The target was ribosomal RNA small subunit methyltransferase G from Mesangiospermae, possibly a single domain of it.

Target sequence: MNLTATKEADEVMERHIEDSLAILPPIKTCYNLHSSDLFDHINLIDVGSGAGLPGLVLAIACPDWRVTLLESINKRCVFLEHVVNVTGLTNVKIVRGRAESCGHDVMYREKFDVAIARAVAEMRVLAEYCLPLVRIGGLFVAAKGHDPKEEVQNAENAVRLLGGSILQISPVDSHSPYGQRTTVVCRKDRSTPQKYPREAGTPAKLPL

Starting nanobody, numbered sequentially along the chain: EVQLVESGGGLVQAGGSLRLSCVASGITGGLLFSAWYRQPPGNERDWVATIVGGVTRYADSVKGRFTVSRDNAKNTLYLQMNSLEPEDTATYYCWDLYLQIWGQGTLVTVSS

Predicted structure:
């Protein structure tokens, strides 16, 4: 029995859960400028969900929200379907696909109140994945781990090009010994130009 | 080998209370993203409650009567069941996302 490996994986999972919950206050702060009707039924997409965090945690915490988990890897989608079934979630939908494709699909393009992504790529890349999915007046939220100031500065032009503006860089109070976590919130001010997102793979290879 | 072990089941009168426990044996940790299920005699498994990071969700049939919680120090998941009804008679199971396993179950029988 390998208690050390289990302990390390457990600590990683606990941190992911904490990071997921820490996203809620910045969303509420930035979103609470509109009618109560919109606030009650937020339609959120978690881009590149992986193991389903933060999306699954948010769906549990906010049962009146609709949460879409976008994941391109089939095995991960099958796992997510199982988790949703076992945990009794009725407000979650799993979509197998790439952000670059969904961003041009009329069913998804500019249909979400909030698009969120964890820090698996630099801000410029996440912005191109997420902002095309956000309705005008909605939010793109990037959950970054370490101080992202330079990364956010480097992304300002890309965010504007995609129709957004940076509203807030919120350090998250954390008891983690591994450094400060940060949430970056962007508002969708206008429609994303039709050429974005670019074809699959281009955003990662040639960030805007 | 890692196992989830439920306990605390038994016979109780309608209106009574029980507290179920779920412990992950063979490891330290786990039970951070967990669920309770129940299987009534001759029926399919029904979801009861989910807990993640202190946030909880409940099936409509148990809201207000059941409470799920976790004791971090003991690495134990609890299901406090109050105002029990005969329809709550079932074998209760816990499940954990990280461990991806089910427990063996503990039988709760509620007599009228």
């Amino acid at each position: 029995m390998n208690l050390t490996a289990t302990k390390e994986a457990d600590e990683v999972m606990e941190r992911h859960i904490e990071d997921s919950l820490a996203i809620l206050p910045p969303i509420k702060t930035c979103y609470n400028l509109h009618s109560s009707d919109l606030f009650d039924h937020i339609n959120l997409i978690d881009v590149g969900s992986g193991a389903g965090l933060p999306g699954l945690v948010l769906a549990i915490a906010c049962p009146d929200w609709r949460v879409t988990l976008l994941e391109s890897i089939n095995k991960r989608c099958v796992f997510l379907e199982h988790v949703v079934n076992v945990t009794g979630l009725t407000n979650v939908k799993i979509v197998r696909g790439r952000a670059e494709s969904c961003g041009h699909d009329v069913m998804y393009r500019e249909k979400f109140d909030v698009a969120i992504a964890r820090a698996v790529a630099e801000m410029r890349v996440l912005a191109e994945y997420c902002l095309p999915l956000v309705r005008i007046g909605g939010l793109f939220v990037a959950a970054k781990g370490h101080d992202p100031k330079e990364e956010v500065q480097n992304a300002e032009n890309a965010v504007r090009l995609l129709g957004g503006s940076i509203l807030q860089i919120s350090p998250v109070d954390s008891h983690s010994p591994y450094g400060q976590r940060t949430t970056v919130v962007c508002r969708k001010d206008r429609s994303t130009p039709q050429k974005y997102p670019r074809e699959a793979g281009t955003p990662a290879k040639l960030p805007l | 080998e890692v196992q989830l072990v439920e306990s605390g089941g038994g016979l109780v009168q309608a209106g009574g209370s029980l507290r179920l426990s779920c412990v992950a044996s063979g490891i330290t940790g786990g039970l951070l993203f967990s669920a309770w299920y129940r299987q009534p005699p001759g029926n399919e498994r029904d979801w009861v409650a989910t807990i993640v990071g202190g946030v909880t969700r409940y099936a409509d049939s148990v809201k207000g009567r059941f409470t799920v919680s976790r004791d971090n120090a003991k690495n134990t998941l609890y299901l406090q069941m109050n105002s029990l009804e005969p329809e709550d008679t079932a074998t209760y199971y816990c499940w954990d996302l990280y461990l991806q396993i089910w427990g063996q179950g503990t039988l709760v029988t509620v007599s009228s």

All structures and outcomes below came from a structural model, and these predictions were not checked by experiment.

The first mutant, L97P in CDR3, was predicted to bind worse than the starting design. Leu97 had rested against the target's Phe79 and Val83, whereas the proline mutant could not be placed reliably on the target. Proline reaches less far and constrains the backbone, and either property may have unsettled the loop.

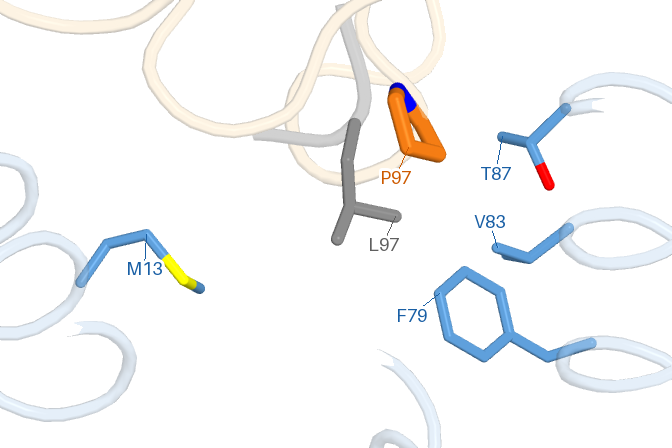
L97P near target Met13, Phe79, Val83 and Thr87, with the old side chain in gray, the new one in orange and target residues in blue. Only one of the repeated predictions is pictured each time, with dashes for its possible hydrogen bonds; a bond that most other predictions lack is treated as absent in the text.

With G26A in CDR1, predicted binding was unchanged. Gly26 had only grazed the target's Met1 and Leu3, and alanine made no lasting contact. The binder's Gly30 also lost its backbone hydrogen bond to target Asp10, at no apparent cost.

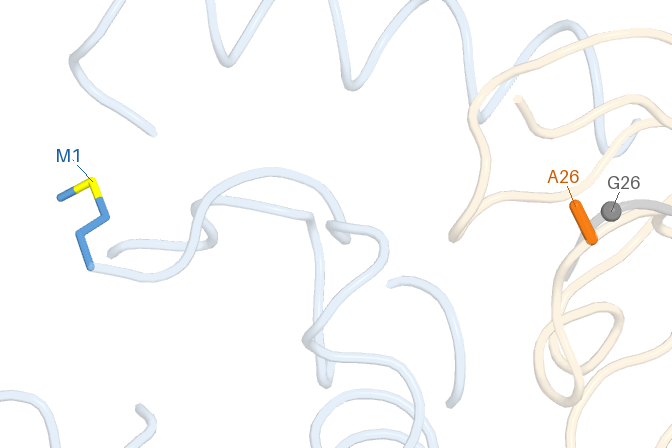
G26A beside target Met1.

V55Y, in CDR2, made predicted binding much stronger. Val55 had touched the target's Leu21, Ile60 and Ala61, and tyrosine kept only Leu21 and Ala61. Elsewhere, binder Phe33 gained target Val57, while binder Tyr37 lost a hydrogen bond to the backbone of target Val86. These contacts alone did not explain so large a gain, but a flat ring may have covered the hydrophobic patch better than a short, branched side chain. This mutant became the best design so far.

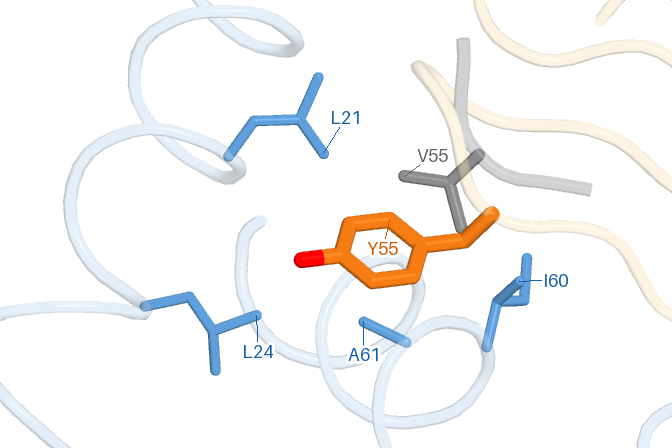
V55Y with target Leu21, Leu24, Ile60 and Ala61.

Y55S, at the same position, sent computed binding sharply down. Serine still reached the target's Ala61 but no longer Leu21, and binder Tyr98 lost touch with target Ala9. A small polar side chain probably left bare the greasy surface that the ring had covered, so Tyr55 stayed.

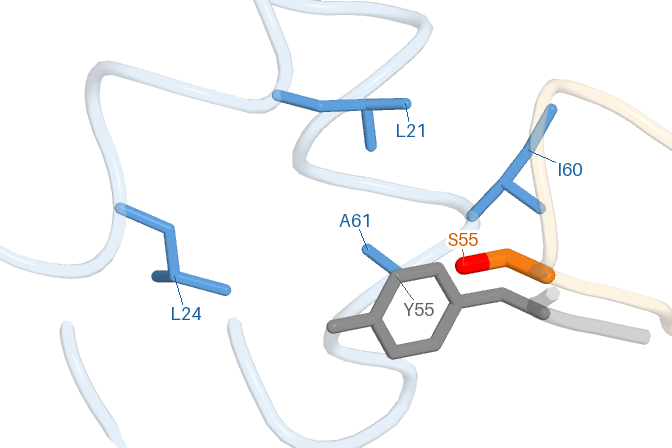
Y55S with target Leu21, Leu24, Ile60 and Ala61.

The CDR3 replacement W95F was expected to hurt considerably. Trp95 had lain across the target's Val83, Val86 and Thr87, while phenylalanine merely brushed His82 and Val86. The surrounding contacts shifted too: binder Phe33 and Thr50 stopped pressing against target Thr87, and binder Tyr37 moved its hydrogen bond from the backbone of target Asn85 to that of Val86. New contacts from binder Leu97 and Gln100 did not compensate. The larger indole seemed necessary to seat the binder on this helix end.

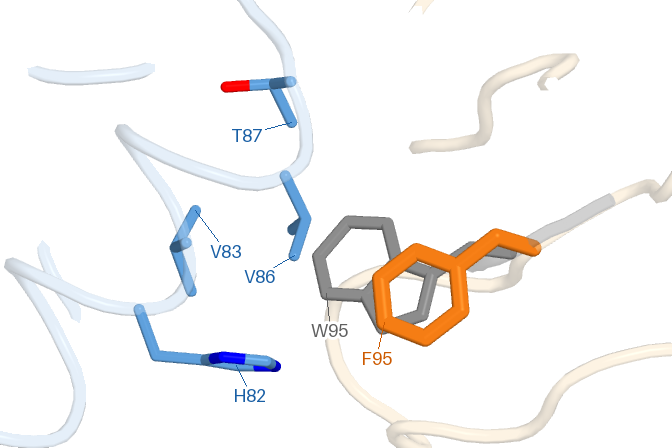
W95F with target His82, Val83, Val86 and Thr87.

The double mutant Y55W/W95Y was predicted to bind far worse than the best design so far. Tyr55 had covered the target's Leu21 and Ala61, and Trp95 its Val83, Val86 and Thr87, but the mutant had no dependable binding geometry. Shrinking residue 95 was a plausible cause given W95F, although the effect of tryptophan at 55 could not be separated out.

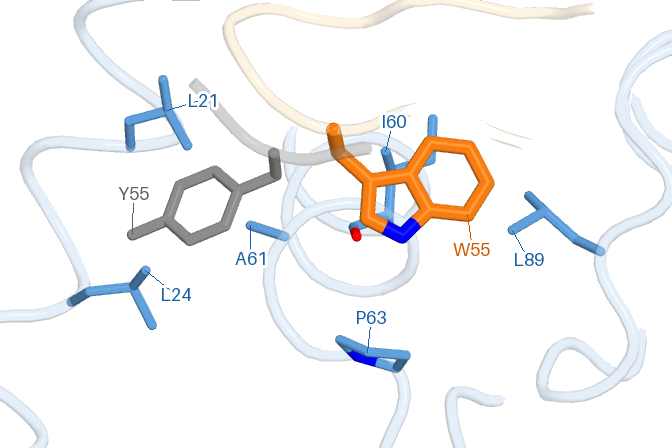
Y55W with target Leu21, Leu24, Ile60, Ala61, Pro63 and Leu89.

Predicted binding was greatly reduced by G53W/R57N, both in CDR2. Gly53 had only skimmed the target's Leu21, while Arg57 had lain along Ile60 and Pro63. The model found no convincing placement for the mutant, so its contacts were unknown. Tryptophan may have crowded the loop, or asparagine may have been too short to stand in for arginine.

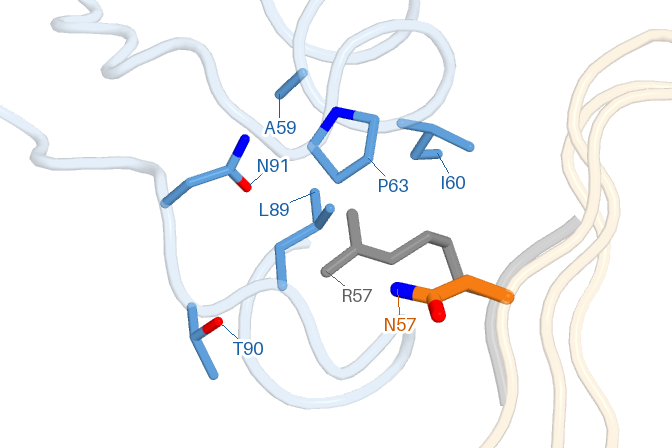
R57N, overlaid on the earlier design's pose, with target Ala59, Ile60, Pro63, Leu89, Thr90 and Asn91.

G30R/Y98N, in CDR1 and CDR3 respectively, improved predicted binding. Gly30 had held no stable contact, whereas arginine formed salt bridges with the target's Glu14 and Glu18. Tyr98 had touched target Ala9, Asp10 and Met13 and hydrogen-bonded to Asp10. Asparagine sat further along that helix, against Met13, Glu14 and Ile17, with a hydrogen bond to the Glu14 backbone. A positive charge suited this acidic face, but neither replacement was tested alone, so the credit belonged to the pair. Both were carried forward.

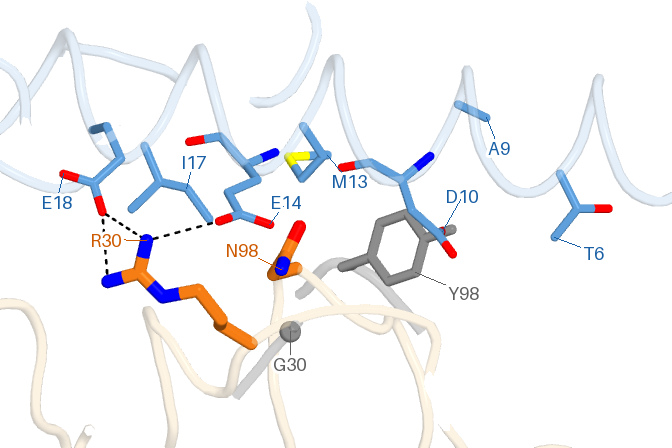
G30R/Y98N with target Thr6, Ala9, Asp10, Met13, Glu14, Ile17 and Glu18.

Y55I gave much weaker predicted binding than the new best design. Here Tyr55 had spanned the target's Leu21, Leu24 and Ala61, while isoleucine settled on Ile60 and Ala61, away from both leucines. Binder Val52 also lost target Leu21, and binder Arg30 gave up its salt bridge to target Glu18 while gaining contact with Asp10. Together with valine and serine, this suggested that hydrophobicity alone was not enough and that the shape and reach of tyrosine mattered.

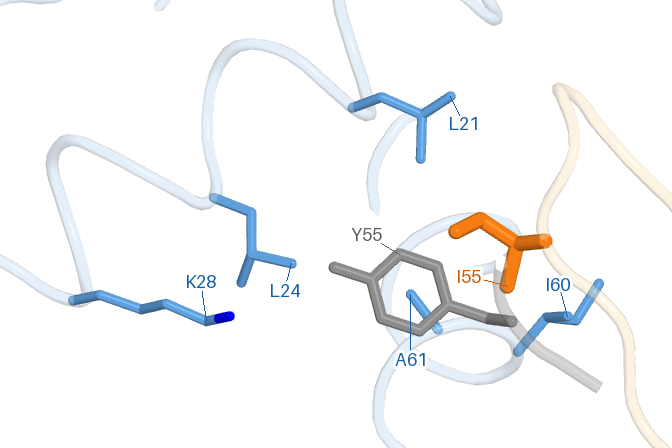
Y55I with target Leu21, Leu24, Lys28, Ile60 and Ala61.

Computed binding went up with L97Y in CDR3. In the best design so far, Leu97 had touched only the target's Phe79. Tyrosine fitted among Met13, Leu53, Phe79 and Val83 and made a hydrogen bond to the backbone of Ala51. Its ring probably filled this hydrophobic recess more fully, with the hydroxyl finding a polar partner. Binder Arg57 also gained a hydrogen bond to the backbone of target Ala59, although binder Asn98 let go of target Glu14. Tyr97 was kept in the mutants that followed.

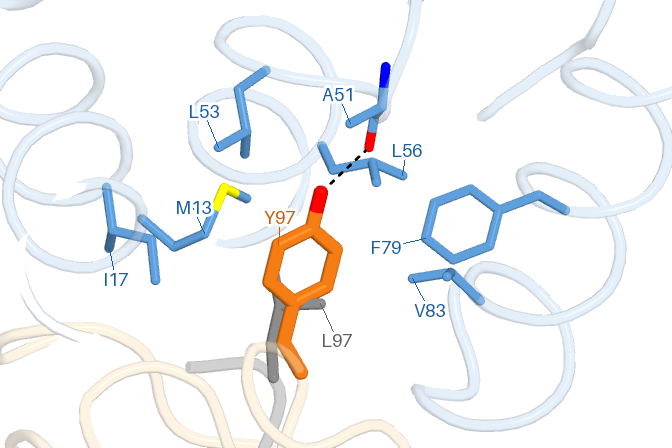
L97Y with target Met13, Ile17, Ala51, Leu53, Leu56, Phe79 and Val83.

F33L/S34A, in CDR1, left predicted binding about where it was. Phe33 had contacted the target's Ile17, Leu56, Val57, Ile60 and Thr87, of which leucine retained only Ile60. Neither serine nor alanine at 34 engaged the target consistently, and binder Arg30 lost its salt bridge to target Glu18. The contacts did not explain why these losses were tolerated. The pair was not adopted.

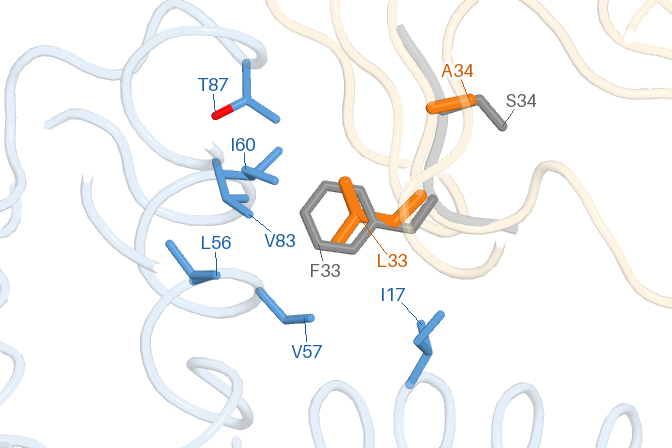
F33L/S34A with target Ile17, Leu56, Val57, Ile60, Val83 and Thr87.

Another CDR1 replacement, G29H, was expected neither to help nor to hurt. Gly29 had hydrogen-bonded to the target's Asp10 through its backbone, and histidine both touched and hydrogen-bonded to the same residue. Meanwhile binder Thr28 lost its own bond to Asp10, and binder Ile27 and Phe33 lost target Lys7 and Val57, respectively. The changes may have cancelled out, and glycine stayed.

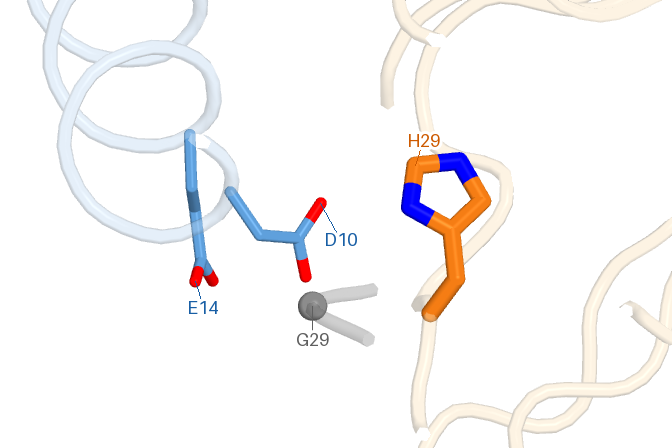
G29H with target Asp10 and Glu14.

The CDR2 mutant T50N/R57L was predicted to bind much worse. Thr50 had touched the target's Ile60 and Thr87 and hydrogen-bonded to the Thr87 backbone. Arg57 had run along Ile60 and Pro63 and bonded to the Ala59 backbone, which a leucine side chain cannot do. No trustworthy complex emerged for the mutant. As with G53W/R57N, the loss of Arg57 was a suspect, but the accompanying replacement could equally have been responsible.

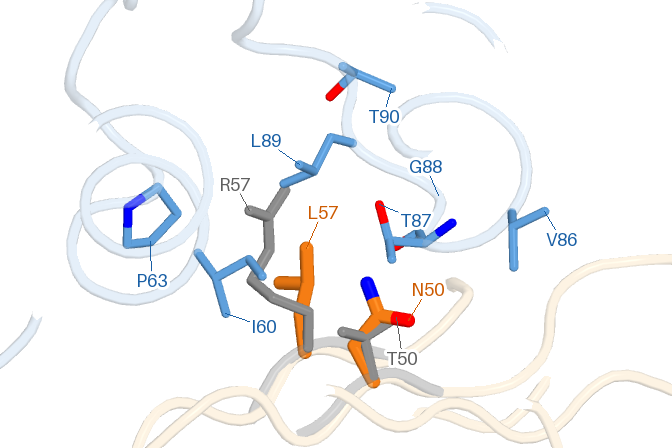
T50N/R57L, overlaid on the earlier design's pose, with target Ile60, Pro63, Val86, Thr87, Gly88, Leu89 and Thr90.

For G53R in CDR2, computed binding held level. Where glycine had just grazed the target's Leu21, arginine lay against Leu21 and Glu18 and formed a salt bridge with the latter. Binder Arg30 already paired with Glu18, so another positive charge may have had little to add. The replacement was not kept.

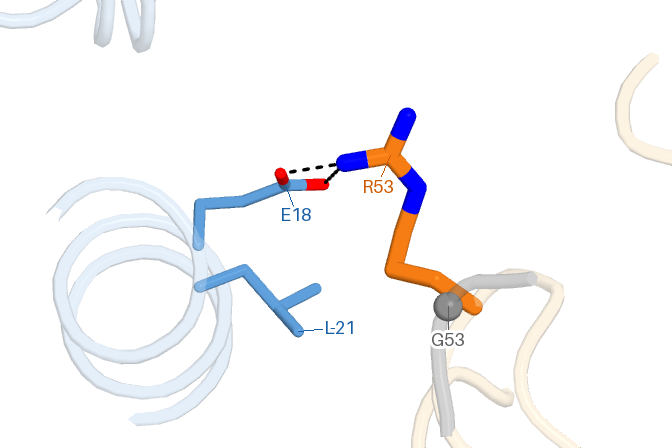
G53R with target Glu18 and Leu21.

Predicted binding was essentially unchanged by L99R in CDR3. Leu99 had made only glancing contact with the target's Asp10, and arginine formed a salt bridge with it. At the same time, binder Thr28 lost its hydrogen bond to Asp10 and took over the contact with target Lys7 from binder Ile27. Asp10 seemed simply to have exchanged partners, and Leu99 was retained.

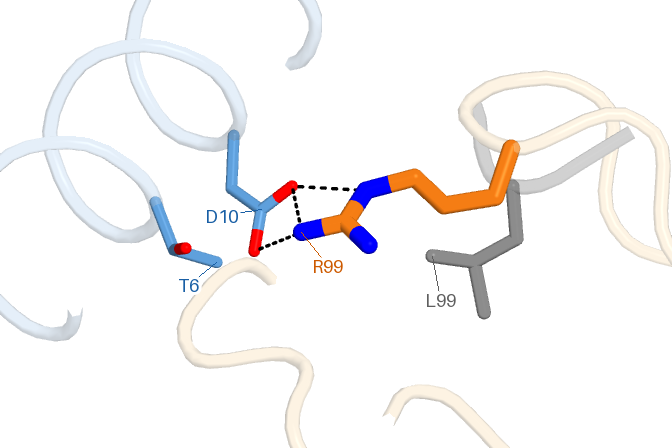
L99R with target Thr6 and Asp10.

G53D, in CDR2, made no appreciable difference to predicted binding. Aspartate touched the target's Leu21 more firmly than glycine had, while binder Ile27 lost target Lys7 and binder Thr28 lost its bond to target Asp10. Since opposite charges gave the same outcome, position 53 probably lay at a tolerant edge of the interface. Gly53 remained.

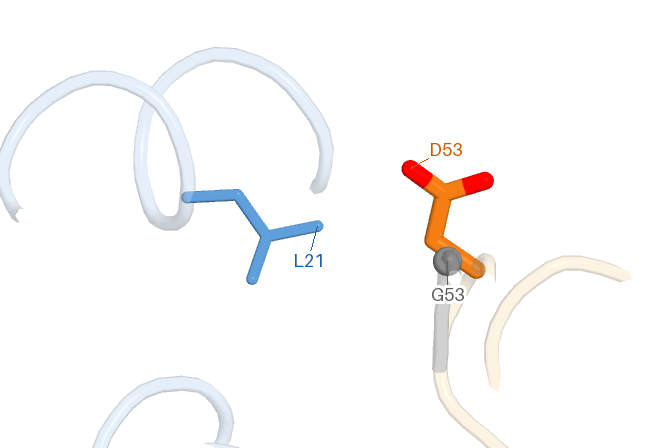
G53D beside target Leu21.

The best design overall carried G30R/V55Y/L97Y/Y98N. It had a confidently modelled interface and was predicted to bind far better than the starting nanobody.

Final sequence: EVQLVESGGGLVQAGGSLRLSCVASGITGRLLFSAWYRQPPGNERDWVATIVGGYTRYADSVKGRFTVSRDNAKNTLYLQMNSLEPEDTATYYCWDYNLQIWGQGTLVTVSS

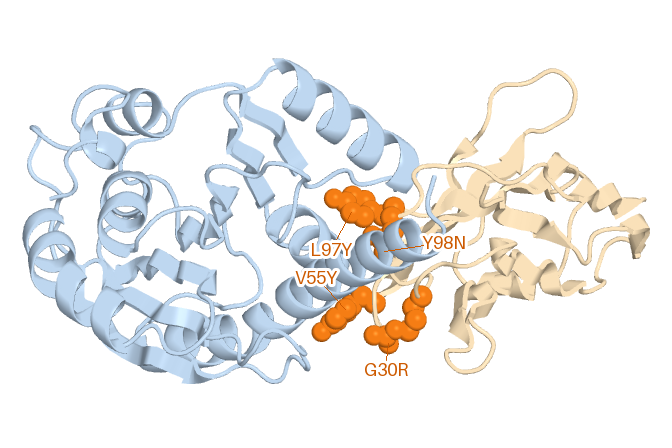
The final complex, with the target in pale blue, the binder in pale orange and the side chains that differ from the start as orange spheres.

Overall, the predictions favored well-fitted aromatic side chains on this target's hydrophobic patches. These were tyrosine at binder position 55 over target Leu21 and Ala61, tryptophan at 95 against target Val86 and Thr87, and tyrosine at 97 among target Met13, Leu53, Phe79 and Val83, where it also bonded to the Ala51 backbone. On the acidic helix they favored Arg30, facing target Glu14 and Glu18, in combination with Asn98. Binder Tyr37, Trp47, Thr50 and Arg57 supplied hydrogen bonds to the target backbone at Asn85, Thr87 and Ala59, although none was tested on its own.

The predictions argued against valine, isoleucine or serine at binder position 55, phenylalanine at 95 and proline at 97, and against the pairs Y55W/W95Y, G53W/R57N and T50N/R57L. Extra salt bridges from positions 53 and 99 brought no predicted gain, nor did the replacements at 26, 29 or 33 with 34. The modelled interface was therefore best served by keeping Tyr55, Trp95, Tyr97 and the Arg30 and Asn98 pair, and by leaving Thr50 and Arg57 in place.